The binder, an antibody Fv, covered a largely helical patch on the quinol monooxygenase YgiN from Silvimonas. Hydrophobic side chains ran through the middle of this surface, with a pair of aspartates on one flank and a lysine-bearing loop on the other. All structures and binding effects described here came from computation, and none was measured.

Target sequence: MFVQLVQSRLKDPNAHDVYLALTQDMLAWLRVQAGFVAYELYEGDGYFFDRLVWEDESSCRAAADRFMDTGTAFSMLALVQPEIHTLLGEEIVVAAAQPVA

Starting Fv: VH: QVQLQQSGPELVKPGASVKMSCKASGYTSPIYFIGWVKQRTGQGLEWIGEIVPEFGITYYNEKFKDKATLTADKSSNTAYMQLSSLTSEDSAVYFCARDDYETPYALAYWGQGTTVTVSS VL: DIELTQSPASLSASVGETVTITCRASGNIRNRLAWYQQKQGKSPQLLVYKASTLADGVPSRFSGSGSGTQYSLKINSLQPEDFGSYYCQHRDNFFTLTFGGGTKLEIK

Computed backbone of the complex, before any changes:
Amino acid sequence: MFVQLVQSRLKDPNAHDVYLALTQDMLAWLRVQAGFVAYELYEGDGYFFDRLVWEDESSCRAAADRFMDTGTAFSMLALVQPEIHTLLGEEIVVAAAQPVA
Amino acid sequence: QVQLQQSGPELVKPGASVKMSCKASGYTSPIYFIGWVKQRTGQGLEWIGEIVPEFGITYYNEKFKDKATLTADKSSNTAYMQLSSLTSEDSAVYFCARDDYETPYALAYWGQGTTVTVSS
Amino acid sequence: DIELTQSPASLSASVGETVTITCRASGNIRNRLAWYQQKQGKSPQLLVYKASTLADGVPSRFSGSGSGTQYSLKINSLQPEDFGSYYCQHRDNFFTLTFGGGTKLEIK
Repeated sequence: MFVQLVQSRLKDPNAHDVYLALTQDMLAWLRVQAGFVAYELYEGDGYFFDRLVWEDESSCRAAADRFMDTGTAFSMLALVQPEIHTLLGEEIVVAAAQPVA
Repeated sequence: QVQLQQSGPELVKPGASVKMSCKASGYTSPIYFIGWVKQRTGQGLEWIGEIVPEFGITYYNEKFKDKATLTADKSSNTAYMQLSSLTSEDSAVYFCARDDYETPYALAYWGQGTTVTVSS
Repeated sequence: DIELTQSPASLSASVGETVTITCRASGNIRNRLAWYQQKQGKSPQLLVYKASTLADGVPSRFSGSGSGTQYSLKINSLQPEDFGSYYCQHRDNFFTLTFGGGTKLEIK
């Protein structure tokens, strides 16, 4: 599995709900892309970050390029600070808590 | 259908300011941009800047940063451009234009233009 | 900032001919290029976006192509209503928008 993490900050806090609506549009788009596995969105103090999981690196990079050509991406870019931080990597260890019997 | 209606022609003196309007109608996306483009007679197109009317977020061409001021009234879907300290170089047609959700990075809809004439 | 260089600056052609206008970018613009037609005294109209996608209502005799730094607009079977000026345009992810210098198409 290949993972993309993206952190961004809104230019204007009043755009919060519009930005979340755009993330729902992005998720709908992601669900039909080849190699898409999972999406998680987190909100911190003054920022968002998300975790996108893909079957492989080529699927991740191809989808990212195609997404940047969408109206959703264009609208999301208009609402965020230009300092967008992206990390890419392979999953090495994935573990969950053991179920309680 | 998306339409952009611009204010009428302006005849102004050097050193003055002028404020023109661009009213958008029709609904095509959650947010949209209104961009502004200058064209002097017989010349090409120059991008001045753009505004996101919902939040007042602006982007300027560095060349026009001290010349143009973009504002908007989201309740009336109207964008405004003010040009300051007018000179003969500011005599031009000024277009407003907006994106469409399906045509990102492009200016899908254009207003009819506002002619500004600066005369001594 | 990206610069766009159009060629030719002017072009004369007869009805029925096929013409090609080119737009060269100073760096890779990843197909984020649009083409506009402007008839004399009128507003520009979008013809092509994403380098090759026709805008709604644009006749199929228009086509866009290219990649990287080299892009073209082709007009097959030129019609009298096609004369005017043509502009390429790019916008980057920081919303900086650039037009090419224009190509004036005259019908002979």

Heavy- and light-chain residues carry the prefixes H: and L:, target residues have none, and numbering runs sequentially along each chain. In the starting model, loops from both chains gathered around F74, L77 and A78. The heavy chain also covered V18 and L79 and reached K11, while the light chain met D65 and D69. Each round was built on and compared with the best design so far, called the reference.

## Round 1: four heavy-chain positions

The run began with H:I31L, H:V52I, H:Y101I and H:Y105D. H:I31 had rested against V18, S75 and L79, and H:V52 had only grazed A78. H:Y101 had covered G71 and hydrogen-bonded to T72, while H:Y105 had touched F74 and bonded to the backbone of M68.

Computed binding went down steeply, and the variant could not be placed reliably on the target. Losing both tyrosines and putting a charge beside F74 may have been costly, but no substitution could be singled out.

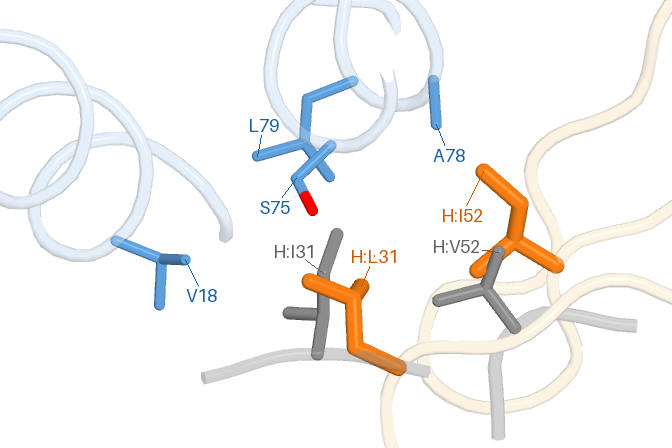
H:I31L and H:V52I near V18, S75, A78 and L79, with old side chains in gray, new ones in orange and target residues in blue. Dashes in these pictures mark polar contacts in a single prediction; some don't hold up in repeat predictions, and the text doesn't count them.

## Round 2: CDR-H2 beside V18

H:F55H exchanged the ring that had lain across N14, A15, V18 and L79. The variant scored far below the reference and gave no dependable pose. Histidine is more polar than phenylalanine, and this mostly nonpolar patch probably offered little compensation for burying its nitrogens.

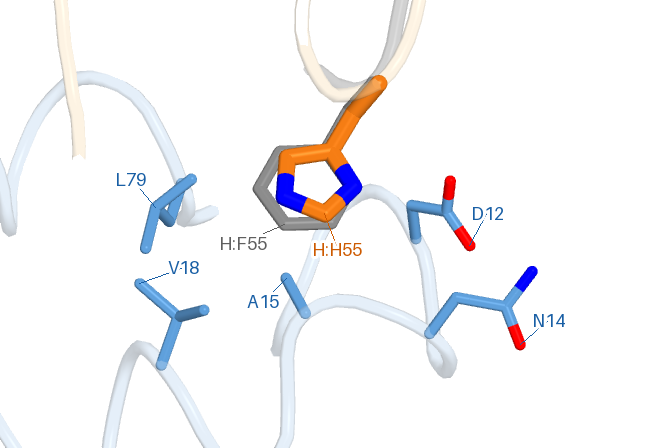
H:F55H laid onto the reference pose, near N14, A15, V18 and L79.

## Round 3: a pair in CDR-H2

H:V52L lengthened the side chain at the edge of A78, and H:F55V shortened the one spanning N14, A15, V18 and L79. Together they were predicted to be harmless, though no gain, so the reference stayed.

H:L52 brushed L79, H:V55 kept only A15, and L:F94 lost touch with P82. Set beside round 2, this suggested that nonpolar character mattered more than size at H:55, although the leucine may have compensated.

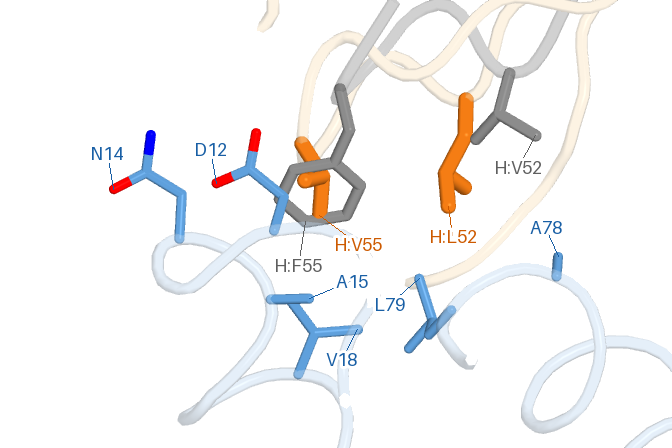
H:F55V and H:V52L near A15, V18, A78 and L79.

## Round 4: facing K11

H:I57T altered a side chain that had leaned against K11. The modelled interface deteriorated sharply, leaving no trustworthy pose. Threonine keeps the branching of isoleucine but is shorter and polar, so it may have been a poorer partner for the lysine's hydrocarbon stem. That modest contact hardly explained so large an effect.

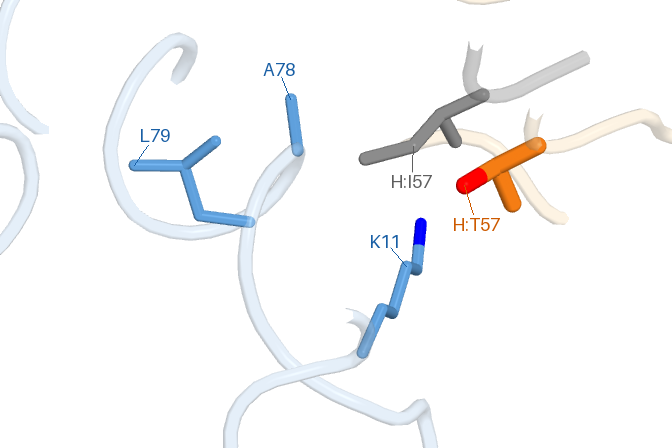
H:I57T near K11, A78 and L79.

## Round 5: CDR-L3 beside L77

L:N93F put an aromatic ring where an asparagine had touched L77. Computed binding went up, and the variant became the reference.

L:F93 kept L77 and also reached M68. Both are hydrophobic, so a nonpolar side chain likely suited them better than an amide did.

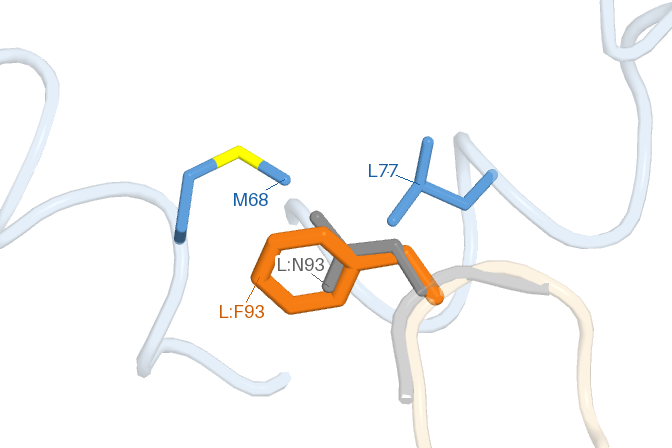
L:N93F beside M68 and L77.

## Round 6: two light-chain arginines

L:R30Y and L:R91I replaced arginines with different roles: L:R30 had formed a salt bridge with D65, and L:R91 had lain against F74. The variant was expected to be a weaker binder and was set aside.

L:I91 still met F74, but L:Y30 found no lasting partner. Elsewhere, H:F33 lost A78 and H:Y101 lost a hydrogen bond to the T72 backbone. The missing salt bridge was a plausible cause, though it was not tested alone.

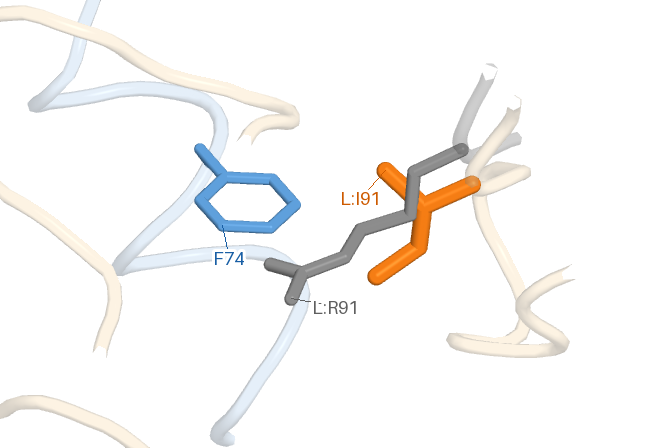
L:R91I next to F74.

## Round 7: around F74 and its helix

This round combined H:I31L, H:D99K, H:Y101H and L:R91S. In the reference, H:I31 touched S75 and L79, H:Y101 covered G71 and hydrogen-bonded to T72, and H:D99 and L:R91 both bordered F74.

The set was predicted to be very harmful, and no convincing complex emerged. Reversing one charge and removing another beside F74 could have disturbed the loops there. H:I31L had also featured in round 1, but again its share was unknown.

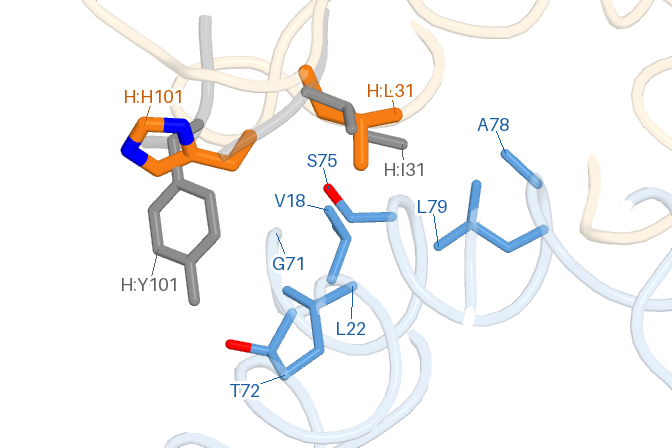
H:Y101H and H:I31L near G71, T72, S75 and L79.

## Round 8: aliphatic side chains

H:I31V, H:F33M, H:Y105L and L:R30L came together. H:I31 had contacted S75 and L79, and H:F33 had contacted F74 and A78. H:Y105 had touched F74 and bonded to the M68 backbone, and L:R30 had paired with D65. The variant scored below the reference.

The nonpolar contacts survived, and H:V31 even added V18. However, leucine could make neither the hydrogen bond to M68 nor the salt bridge to D65, and H:Y101 again lost the T72 backbone. These polar losses probably outweighed the retained packing.

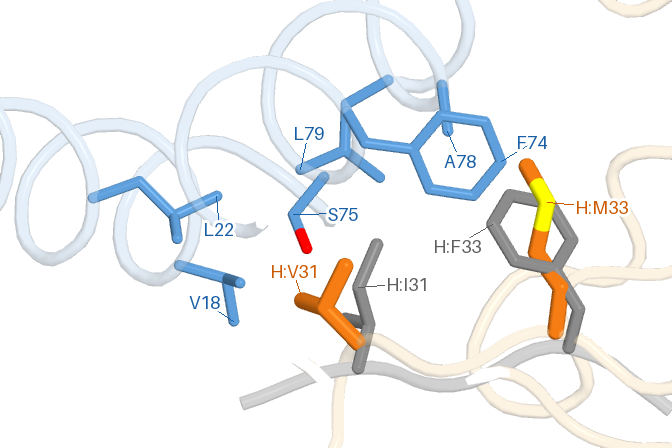
H:I31V and H:F33M near V18, F74, S75, A78 and L79.

## Round 9: the light chain near M68

L:R32F was paired with L:F93M. The arginine had formed a salt bridge with D69, and the phenylalanine had spanned M68 and L77. Computed binding went down, and neither substitution was kept.

L:F32 settled against M68 instead of D69, while L:M93 held only L77. H:I31 picked up V18, and H:P104 lost G71. A ring with no polar group had little to offer D69, which may have accounted for the decline.

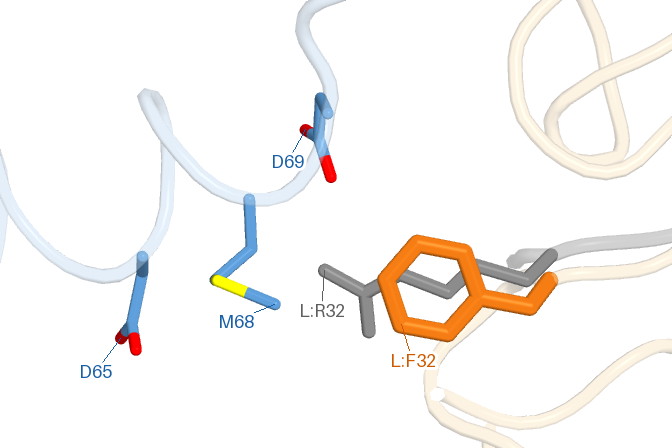
L:R32F near D65, M68 and D69.

## Round 10: both CDR3 loops

H:P104K and L:F93W enlarged a proline that had sat against T70, G71 and F74, and a phenylalanine that had covered M68 and L77. The result was expected to be a much weaker binder, with no pose that could be trusted.

Glycine lets a partner approach a helix closely, and a compact, rigid proline probably fitted there better than a long, charged lysine. The bulk of tryptophan may also have contributed.

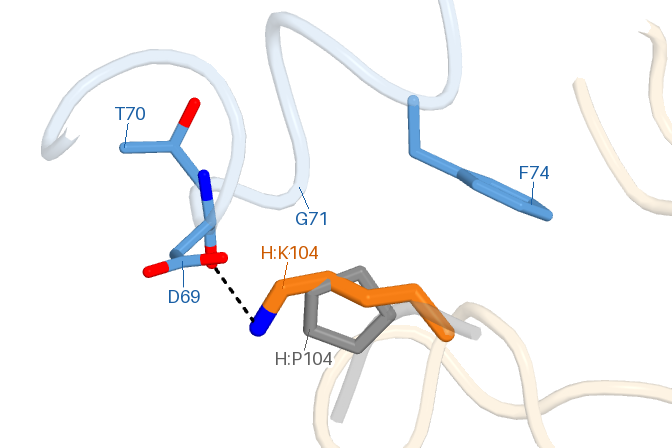
H:P104K near D69, T70, G71 and F74.

## Round 11: the CDR-H2 tyrosine

H:Y59D replaced a residue that had hydrogen-bonded to K11 and to the backbone of A78. This substitution was predicted to be harmful.

H:D59 made no persistent contact, and L:F95 lost its hold on F74, L77 and A78. Although aspartate might seem a natural partner for lysine, it was probably too short here. The tyrosine may also have helped to position CDR-L3.

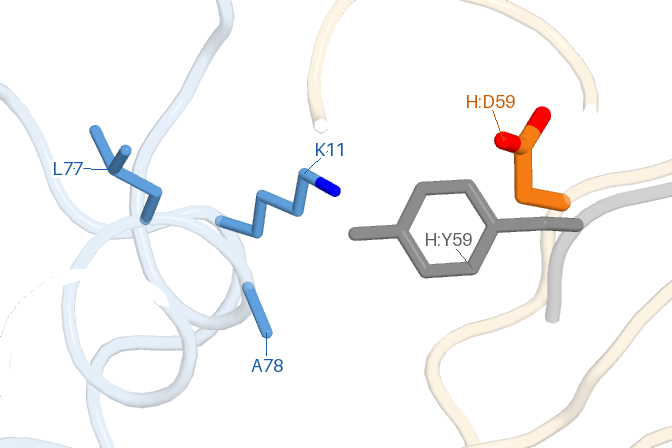
H:Y59D near K11, L77 and A78.

## Round 12: CDR-H1 and CDR-L3

H:I31N made the side chain against S75 and L79 polar, while L:F95W enlarged the ring against F74, L77 and A78. The variant scored far below the reference, and its placement was uncertain. An amide beside L79 or an oversized ring at the centre could each have been responsible.

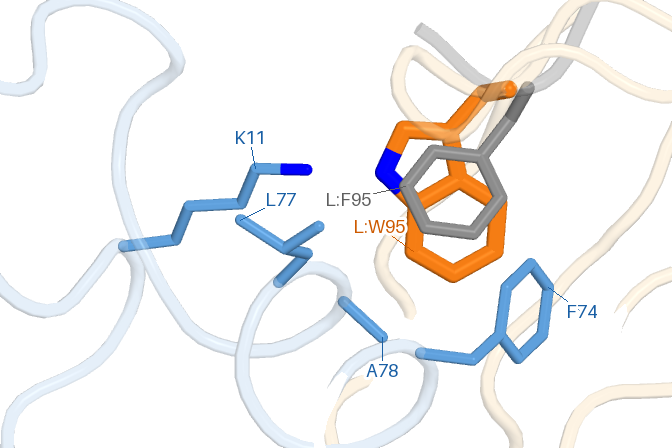
L:F95W near K11, F74, L77 and A78.

## Round 13: two rings over A78

H:F33W and L:F95S changed two phenylalanines that had shared F74 and A78, with L:F95 also touching L77. Computed binding went down heavily, and no reliable pose remained. Tryptophan may have crowded the helix, while serine would have left hydrophobic surface uncovered. Their effects could not be separated.

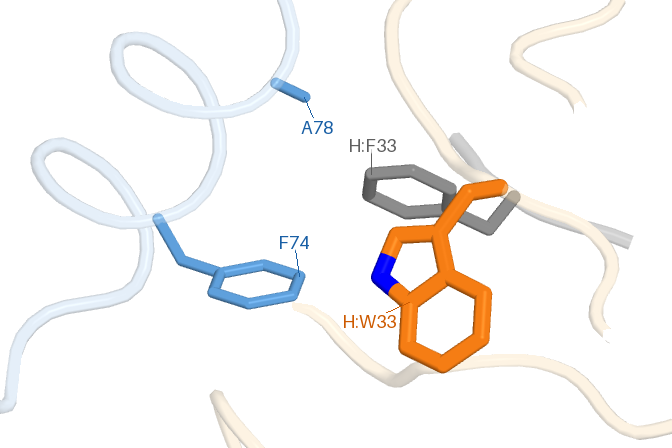
H:F33W beside F74 and A78.

## Round 14: returning to L:93

L:F93L swapped the ring against M68 and L77 for a branched aliphatic side chain. The variant scored about level with the reference, which was retained.

L:L93 touched L77 but not M68. The gain in round 5 therefore seemed to owe more to hydrophobic cover for L77 than to reaching the methionine.

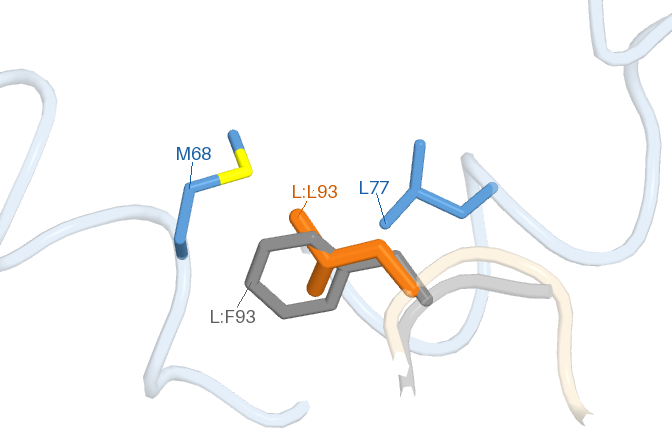
L:F93L beside M68 and L77.

## Round 15: two heavy-chain aromatics

H:F33L was combined with H:Y101H. The phenylalanine had met F74 and A78, and the tyrosine had covered G71 and hydrogen-bonded to T72. The modelled interface improved greatly, and both substitutions were carried into a new reference.

H:L33 kept F74 and A78, H:H101 kept only G71, and L:R32 gained a salt bridge with D65. The hydrogen bonds to T72 thus appeared dispensable in this setting. Smaller side chains may have let the Fv seat better, but the contacts did not explain the size of the gain or apportion it. H:Y101H had also been present in round 7, so that poor result had said little about it individually.

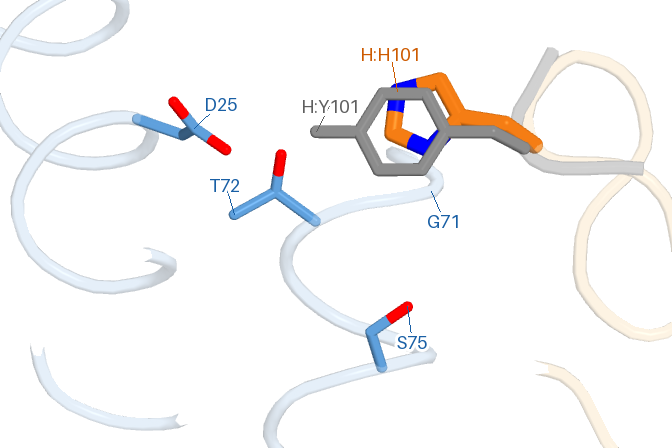
H:Y101H near D25, G71, T72 and S75.

## Round 16: F74 and the acidic flank

The substitutions were H:D99H, L:R32Y, L:R91Q and L:F95M. H:D99 and L:R91 had bordered F74, and L:F95 had covered F74, L77 and A78. L:R32 had formed salt bridges with D65 and D69 and bonded to the D65 backbone. The variant scored above the reference and replaced it.

H:H99, L:Q91 and L:M95 preserved their predecessors' contacts. L:Y32 lay against D69 and hydrogen-bonded to it, which the phenylalanine of round 9 could not do. L:K50 gained a salt bridge with D69, H:I57 reached D12, and H:Y59 added packing against A78. Less charge around F74 may have helped, but the credit belonged to the set.

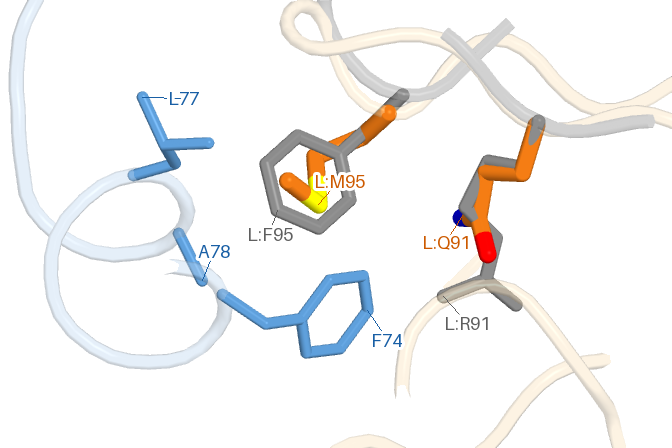
L:F95M and L:R91Q near F74, L77 and A78.

## The resulting design

The best design was that of round 16, carrying H:F33L, H:D99H, H:Y101H, L:R32Y, L:R91Q, L:N93F and L:F95M. It was expected to be a much stronger binder than the starting Fv, and its interface was modelled with confidence.

Final Fv: VH: QVQLQQSGPELVKPGASVKMSCKASGYTSPIYLIGWVKQRTGQGLEWIGEIVPEFGITYYNEKFKDKATLTADKSSNTAYMQLSSLTSEDSAVYFCARHDHETPYALAYWGQGTTVTVSS VL: DIELTQSPASLSASVGETVTITCRASGNIRNYLAWYQQKQGKSPQLLVYKASTLADGVPSRFSGSGSGTQYSLKINSLQPEDFGSYYCQHQDFFMTLTFGGGTKLEIK

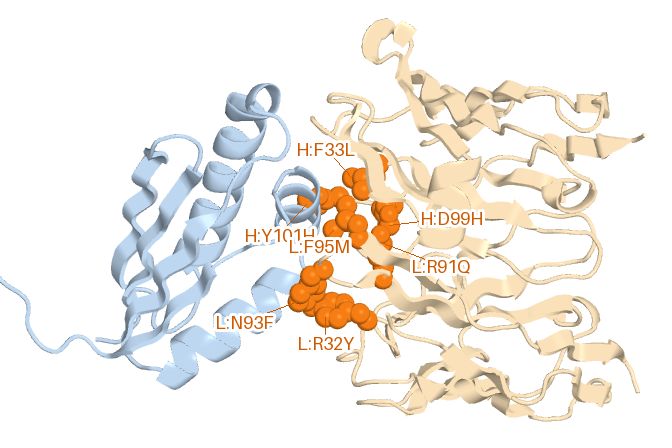
The whole final complex, with the target in pale blue, the binder in pale orange and side chains that differ from the start as orange spheres.

## What the predictions favored

At the centre, the predictions favored moderately sized hydrophobic side chains over F74, L77 and A78: leucine at H:33, methionine at L:95, and phenylalanine or leucine at L:93. The best design also surrounded F74 with H:H99 and L:Q91 in place of charged residues, and set H:P104 and H:H101 against G71. Every variant that introduced tryptophan here scored far lower, although each carried another substitution.

Toward V18, L79 and K11, the preference was for nonpolar residues at H:55 and H:57, and probably H:31, with tyrosine at H:59 to reach the A78 backbone. The clearest changes to avoid were H:F55H, H:I57T and H:Y59D, each predicted to be harmful on its own.

On the acidic flank, the favored arrangement kept L:R30 for D65, L:K50 and a hydrogen-bond donor at L:32 for D69, and H:Y105 for the M68 backbone. Variants that gave up the polar groups at L:30, L:32 or H:105 for contact-free or purely hydrophobic side chains all scored lower, though these substitutions were only tried in combination.